# A helical minibinder against a STAS domain

The site on this STAS domain-containing protein, from unclassified Candidatus Tectomicrobia, mixes small nonpolar residues with charged ones. A binder must cover the former without stranding the latter away from water or a partner.

Target sequence: MTCRWPEAGVTAPQPETLVEEAAFSLLREGTRFTLSGDVDAGAAARVLQALEEKAGGGEAAELLLDEAEIIGGPAAARMVDAVRLLLDRFARLRLVRAPQALAHTLYRVGMLQPGSRLELIAPREEEGRAS

Starting binder, 81 residues: MSEEFRRKLEENAERYIRAYETLMELIEKNGLTEENKRYLYYLERIAEFLEEVMESGDEEELEYLEFFIEFLEFIIIVRQQ

Backbone model:
């Protein structure tokens, strides 16, 4: 007869695997997306396609990137497209722990200006190896 | 600034010029579309970045520059095929 408070009182979406491959994965939990692994140009295309099909929309989204590496300029270009898609679907977007390759690209393409609907949260440090 | 650093920087500057020339051709052919305006803005930002890397001589910044040049080549040159 115990009330299951976390499950009963909260509309918590179940984790959903949007893409699962040997080198990378994309998970979705409501409006929180988690990208992990080595994201080359092909992987970024798969990420973009999956978000196009399944991202939904709303007031705010997060993209968690702590476990992701963006491999090469073409991958970054497609990830910028993915970020733009999310900004088309959500009023605000937060990128959490973005790798410097993506964070720097977003800066250079002018998507991080004051007042932007895109926010970097605790981007990963640039120290050390970019290999 | 090492000789290898300068040579790589010059190579990336040449890649920038090629992307710039390609965009100018696209603008001449198709006009100043919203997409081409955005690409022109990116080229302006990369010119600033080239100057920053040249002044700093920082090898890590050169790697980011090279990464961003690849980005530009993809959206301006490769996608046009």
């Amino acid at each position: 007869m115990t009330c299951r408070w976390p499950e009963a009182g909260v509309t918590a979406p179940q984790p959903e695997t949007l893409v699962e491959e040997a080198a990378f994965s994309l998970l979705r939990e409501g409006t929180r997306f988690t990208l992990s692994g080595d994201v080359d140009a092909g992987a970024a295309a798969r990420v973009l396609q999956a978000l196009e099909e399944k991202a939904g929309g709303g007031e705010a989204a997060e993209l968690l990137l702590d476990e992701a590496e963006i491999i090469g300029g073409p991958a970054a270009a497609r990830m910028v497209d993915a970020v733009r898609l999310l900004l088309d679907r959500f009023a605000r977007l937060r990128l959490v722990r973005a790798p410097q390759a993506l964070a720097h690209t977003l800066y250079r393409v002018g998507m991080l200006q004051p007042g932007s609907r895109l926010e970097l949260i605790a981007p990963r440090e640039e120290e050390g190896r970019a290999s | 600034m090492s000789e290898e650093f300068r040579r790589k920087l010059e190579e990336n500057a040449e890649r920038y010029i090629r992307a710039y020339e390609t965009l100018m051709e696209l603008i001449e052919k198709n006009g100043l579309t919203e997409e081409n305006k955005r690409y022109l803005y990116y080229l302006e930002r990369i010119a600033e970045f080239l100057e920053e890397v040249m002044e700093s001589g920082d090898e890590e910044e050169l790697e980011y520059l090279e990464f961003f040049i690849e980005f530009l080549e993809f959206i301006i040159i490769v996608r046009q095929q």

All structures and effects on binding are computed rather than measured. Each candidate mutates the incumbent, the best design so far, and its mutations carry forward only where stated. Target residues are labelled as such; all others are the binder's.

## The binder's aromatic face

Candidate 1 puts glutamine in place of Arg45 and Glu52, both contacting target Arg108, and tryptophan in place of Phe71, which covers target Ala77, Thr105 and Val109. Modelled with the target, it seems a much weaker binder. No reliable placement emerges, leaving the cause unresolved.

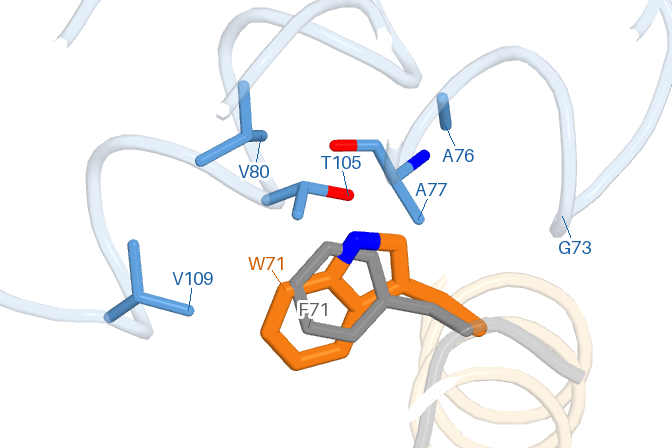
Tryptophan (orange) in place of Phe71 (gray), with target Ala77, Thr105 and Val109 (blue). Dashes in these pictures mark polar contacts in a single prediction; the description keeps to bonds found in a majority of the models.

Candidate 2 has tryptophan in place of Tyr42 and Phe67, tyrosine in place of Phe49, and glutamine in place of Glu52. The originals touch target Arg84, Ala101, His104 and Arg108, respectively. A large affinity loss is predicted. The binding geometry is uncertain; larger rings may crowd the site.

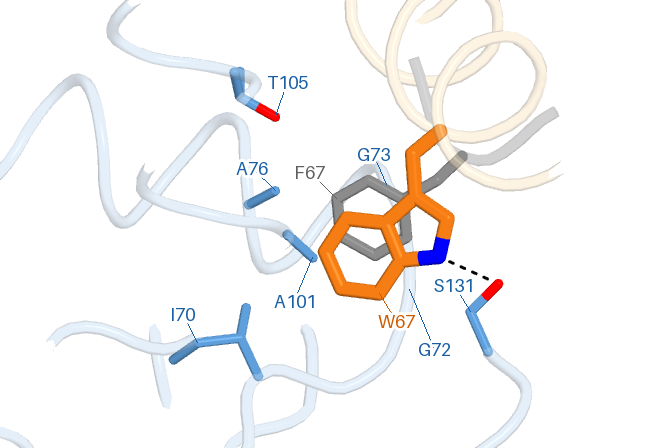
Tryptophan in place of Phe67, with target Gly73, Ala76 and Ala101.

Candidate 3 puts phenylalanine in place of Tyr42, tyrosine in place of Phe71 and tryptophan in place of Phe74, altering contacts with target Arg84, Val109 and Pro74. Predicted binding suffers greatly. The model settles on no convincing complex, so no mutation can be singled out.

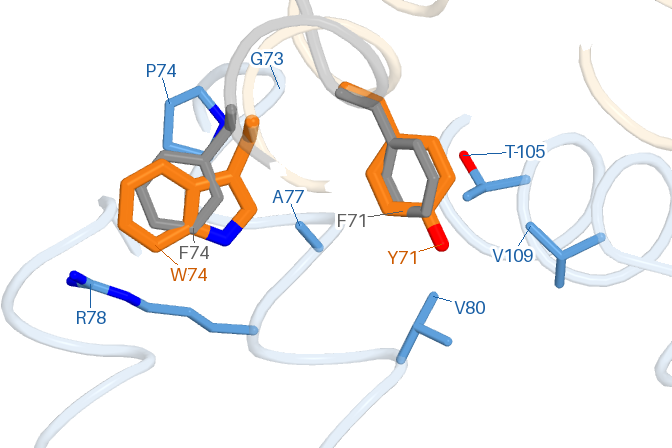
Tyrosine and tryptophan in place of Phe71 and Phe74, with target Pro74, Ala77 and Val109.

## The charged rim and adjoining surface

Candidate 4 has serine in place of Asn12, outside the interface, and glutamine in place of Glu60, near target Glu126. Adding these is expected to tighten binding, and the candidate becomes the incumbent. Ser12 makes no steady contact and Gln60 only grazes target Arg129, suggesting relief of charge repulsion.

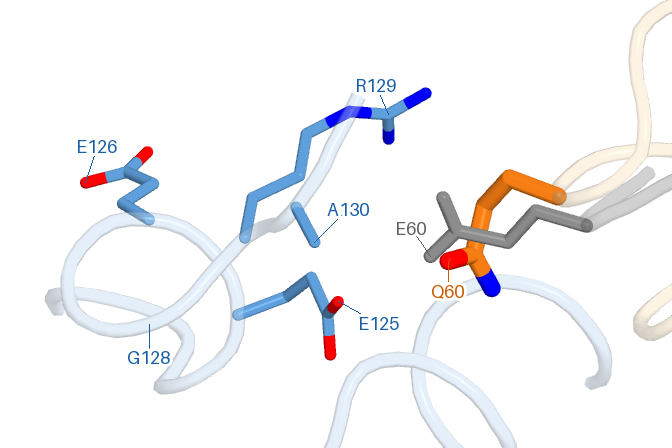
Glutamine in place of Glu60, with target Glu126 and Arg129.

Candidate 5 puts glycine in place of Arg45 and aspartate in place of Phe49, both against target Arg108. It adds asparagine in place of Tyr64, on target Gln100 and His104, and valine in place of Phe67, on target Gly72, Gly73, Ala76 and Ala101. The modelled variant seems a much stronger binder and becomes the incumbent.

Gly45 makes no steady contact, while Asp49 takes over from Glu52 in salt-bridging target Arg108. Asn64 hydrogen-bonds to target His104 and the backbone of target Ala101, on which Val67 rests. Better charge pairing and reduced bulk probably help, although no mutation is tested alone.

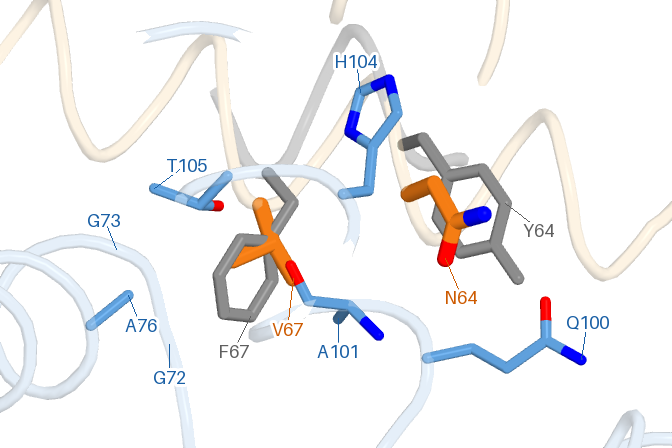
Valine and asparagine in place of Phe67 and Tyr64, with target Ala101 and His104.

Candidate 6 has aspartate in place of Tyr42, on target Val109, and methionine in place of Arg79, which salt-bridges target Asp81. Predicted affinity falls sharply. Asp42 merely brushes target Arg108 and Met79 has no steady partner, so lost packing and charge pairing may both contribute.

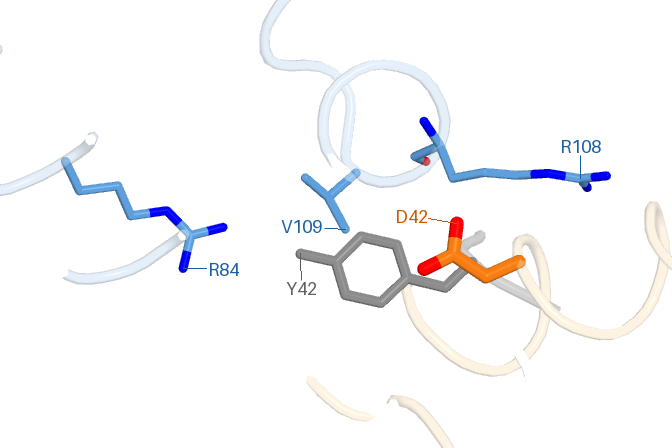
Aspartate in place of Tyr42, with target Arg84, Arg108 and Val109.

Candidate 7 puts leucine in place of Asp49, glutamate in place of Asp58, phenylalanine in place of Gln60 and methionine in place of Phe74. The originals adjoin target Arg108, Glu126, Gln100 and Pro74, respectively. Computed binding suffers badly, with no dependable structure to explain why.

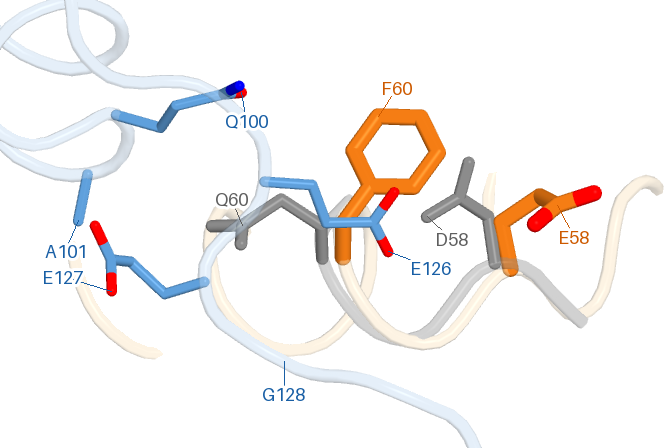
Phenylalanine and glutamate in place of Gln60 and Asp58, overlaid on the incumbent's pose beside target Gln100 and Glu126.

## Helix 3 and its neighbours

Candidate 8 has glutamate in place of Asp49 and Phe71, phenylalanine in place of Leu65, and alanine in place of Val67. Leu65 skims target His104; the others contact target Arg108, Val109 and Ala101. Together these are expected to make binding much weaker. The new contacts are uncertain, but burying charge at position 71 is plausibly costly.

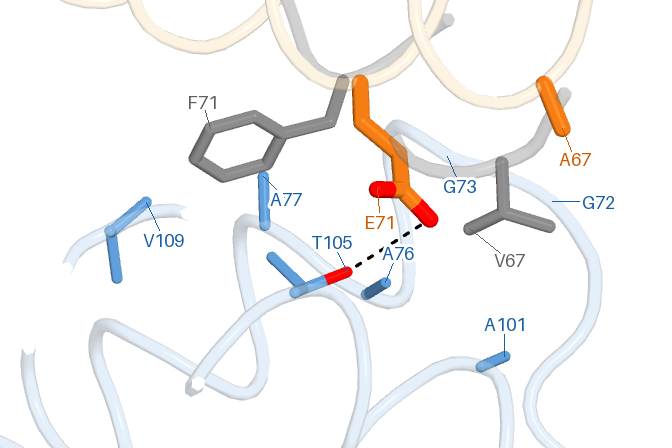
Glutamate and alanine in place of Phe71 and Val67, with target Ala77, Ala101 and Val109.

Candidate 9 puts glutamate in place of Ile46, tryptophan in place of noncontacting Glu59, threonine in place of Asn64 and aspartate in place of Phe68. Ile46 grazes target Arg108, while Asn64 and Phe68 meet target His104. The modelled variant appears far weaker. It lacks a credible placement, perhaps because acids replace nonpolar side chains.

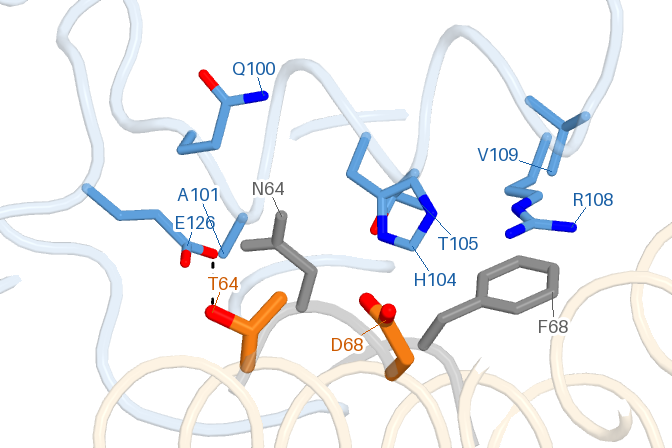
Aspartate and threonine in place of Phe68 and Asn64, with target His104, Thr105 and Arg108.

Candidate 10 has isoleucine in place of noncontacting Ala19, arginine in place of Tyr42, phenylalanine in place of Val67 and leucine in place of Ile75. The last three touch target Val109, Ala101 and, faintly, Ala77. An affinity loss is predicted. Arg42 and Leu75 keep those contacts, while Phe67 additionally reaches target Ile70, Ala76, Leu102 and Thr105. This broader packing leaves the loss unexplained.

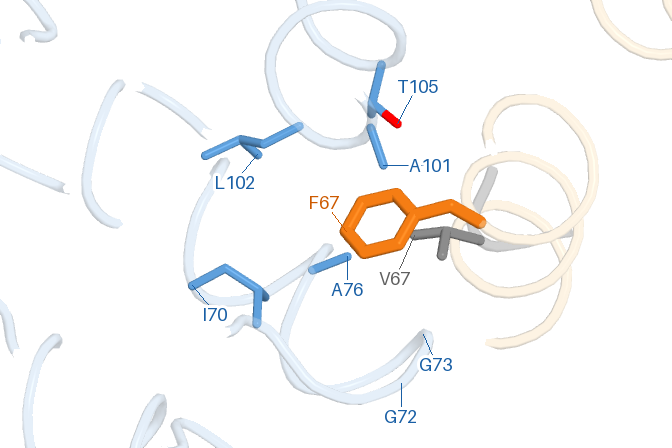
Phenylalanine in place of Val67, with target Ile70, Ala101 and Leu102.

Candidate 11 puts tryptophan in place of Asp49, paired with target Arg108, and leucine in place of Gln60, against target Gln100 and Glu126. Predicted binding suffers severely. Trp49 lies against target Arg108 and Leu60 against target Glu126, but the salt bridge and Asn64's hydrogen bonds disappear, apparently without compensation.

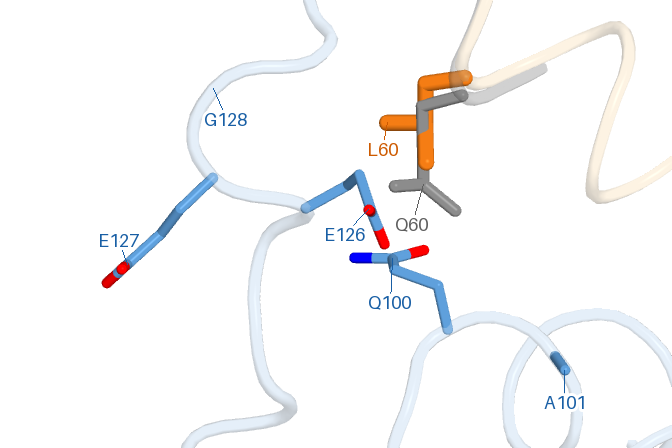
Leucine in place of Gln60, with target Gln100 and Glu126.

Candidate 12 has asparagine in place of noncontacting Glu59, alanine in place of Val67, on target Ala101, and arginine in place of Glu70, hydrogen-bonded to the target's Gly73 backbone. These are expected to weaken binding greatly. The binder shifts, and Ala67 and Arg70 scarcely reach those partners, suggesting that the originals help seat helix 3.

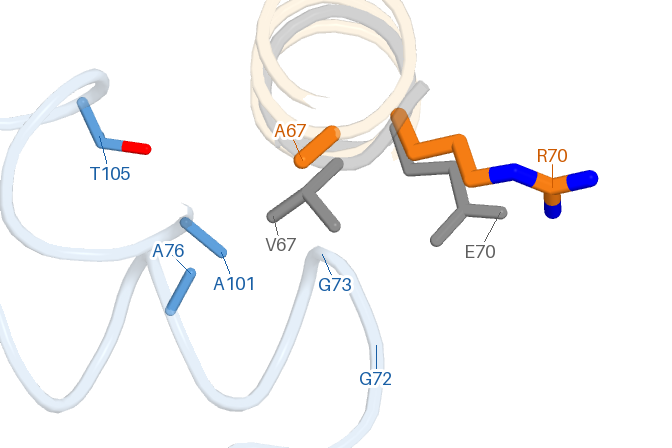
Alanine and arginine in place of Val67 and Glu70, with target Gly73 and Ala101.

Candidate 13 puts leucine in place of Ile46, tyrosine in place of Phe71 and asparagine in place of Arg79, beside target Arg108, Ala77 and Asp81, respectively. The modelled variant seems much weaker. Tyr71 retains most of the packing and Glu48 pairs with target Arg108, but Leu46 and Asn79 lack partners and Asn64 loses its hydrogen bonds. The missing Arg79 salt bridge or a poorly accommodated hydroxyl may contribute.

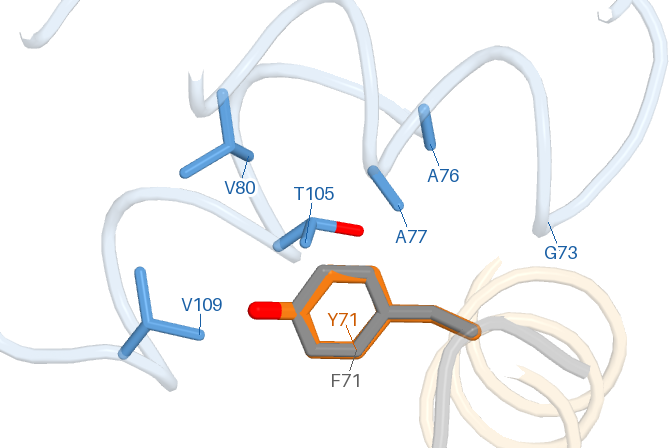
Tyrosine in place of Phe71, with target Ala77, Thr105 and Val109.

Candidate 14 has phenylalanine in place of Ile46, glutamate in place of Gln60, tyrosine in place of Asn64 and asparagine in place of Val67. The originals adjoin target Arg108, Glu126, His104 and Ala101, respectively. Predicted affinity drops steeply. Phe46 loses contact, Glu60 grazes target Glu126, Tyr64 packs without Asn64's hydrogen bonds, and Asn67 hydrogen-bonds to target Thr105. Restored charge at 60 and bulk at 64 may outweigh that bond.

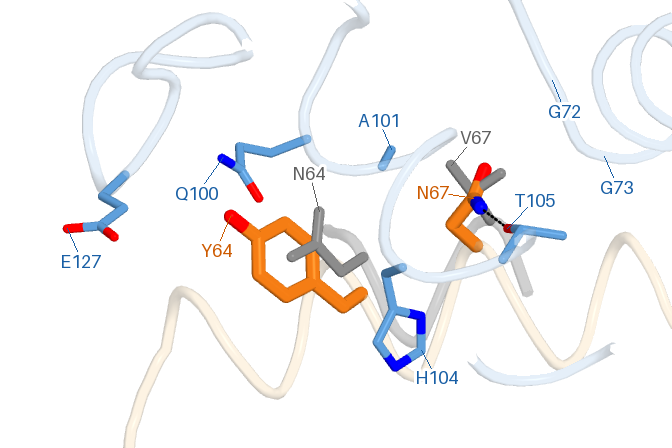
Tyrosine and asparagine in place of Asn64 and Val67, with target Ala101, His104 and Thr105.

## Helix 2 and the periphery

Candidate 15 puts phenylalanine in place of Tyr41 and alanine in place of Ile46 and Asp49, all near target Arg108, plus isoleucine in place of Gln60, on target Gln100 and Glu126. Predicted binding is essentially unaffected, and the incumbent stays. Phe41 meets target Val109 and Gly110, Ile60 meets target Glu126 and Arg129, and the alanines make little contact. Glu52 again salt-bridges target Arg108, possibly compensating for Asp49.

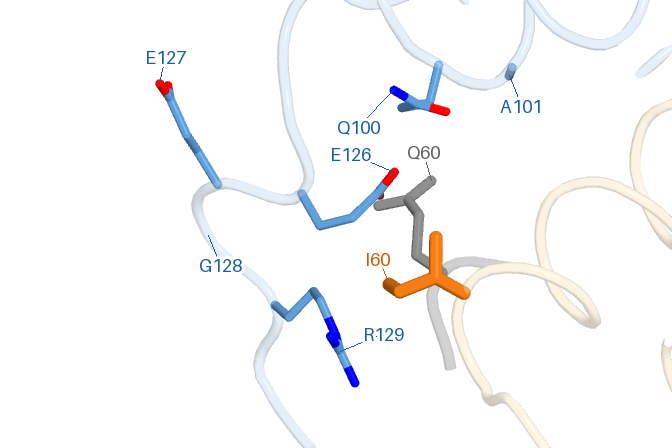
Isoleucine in place of Gln60, with target Glu126 and Arg129.

Candidate 16 has arginine in place of Lys8, leucine in place of Glu61 and lysine in place of Glu63, none steadily touching the target. Adding these is expected to tighten binding, and the candidate becomes the incumbent. The new residues also lack steady contacts, but Glu48 and the Gly45 backbone engage target Arg108, and Asp49 hydrogen-bonds to target His104. The effect seems indirect, perhaps through reduced negative charge near the target's acidic loop.

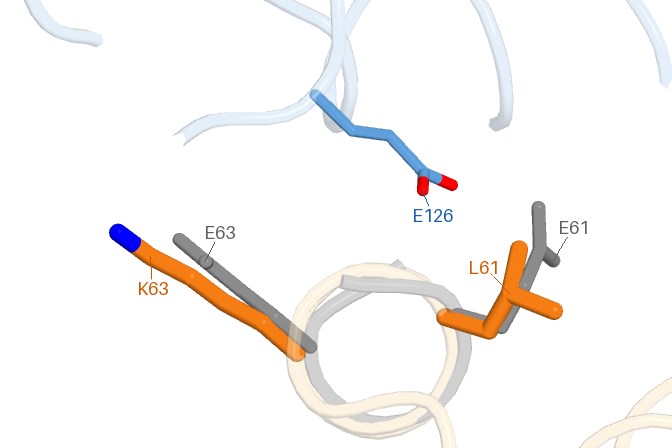
Lysine and leucine in place of Glu63 and Glu61, with target Glu126.

Candidate 17 puts proline in place of Gly45, valine in place of Glu48, aspartate in place of Glu52 and leucine in place of Phe68. All but Glu52 contact target Arg108. The modelled variant appears a far weaker binder. Leu68 still packs and Asp52 remains unengaged, but Pro45 and Val48 lose the hydrogen bond and salt bridge to target Arg108. Proline may also distort helix 2.

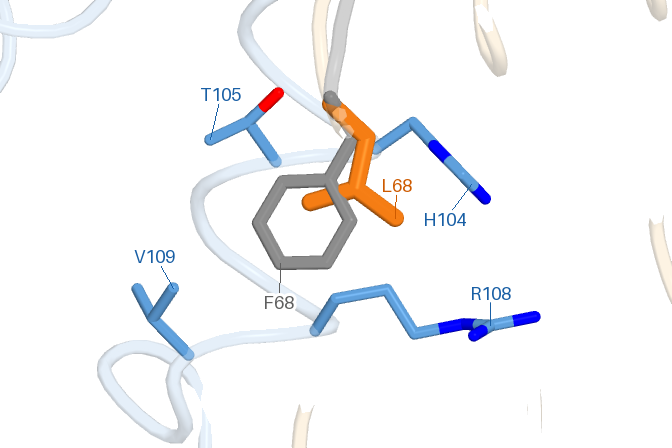
Leucine in place of Phe68, with target His104, Thr105 and Arg108.

## The whole interface

Candidate 16, which also carries the mutations of candidates 4 and 5, is the best overall. Its interface is confidently modelled, and its predicted binding far exceeds the starting design's.

Final binder: MSEEFRRRLEESAERYIRAYETLMELIEKNGLTEENKRYLYYLEGIAEDLEEVMESGDEQLLKNLEVFIEFLEFIIIVRQQ

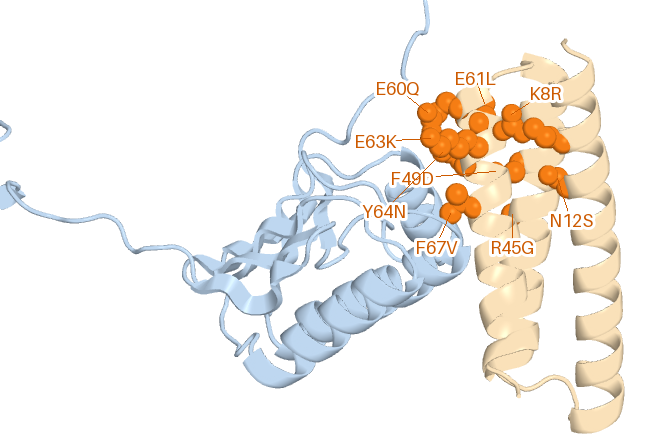
The final complex, with target pale blue, binder pale orange and side chains differing from the start as orange spheres.

The predictions favor a nonpolar core of Phe68, Phe71 and Phe74 across target Pro74, Ala77, Thr105 and Val109, flanked by Tyr42. Near target Ala101 they favor compact side chains, a hydrogen-bonding Asn64 and a nonpolar Val67. Around this core they favor acids at 48 and 49 facing target Arg108, with Glu52 a possible alternative, and glycine at 45. Glu70 meets the target's Gly73 backbone, Arg79 pairs with target Asp81, and a neutral residue at 60 suits target Glu126.

The predictions disfavor charge in the core, larger rings there, bulk at 64 and 67, proline at 45, and an acid at 60. Because every candidate combines mutations, each of these preferences remains an inference.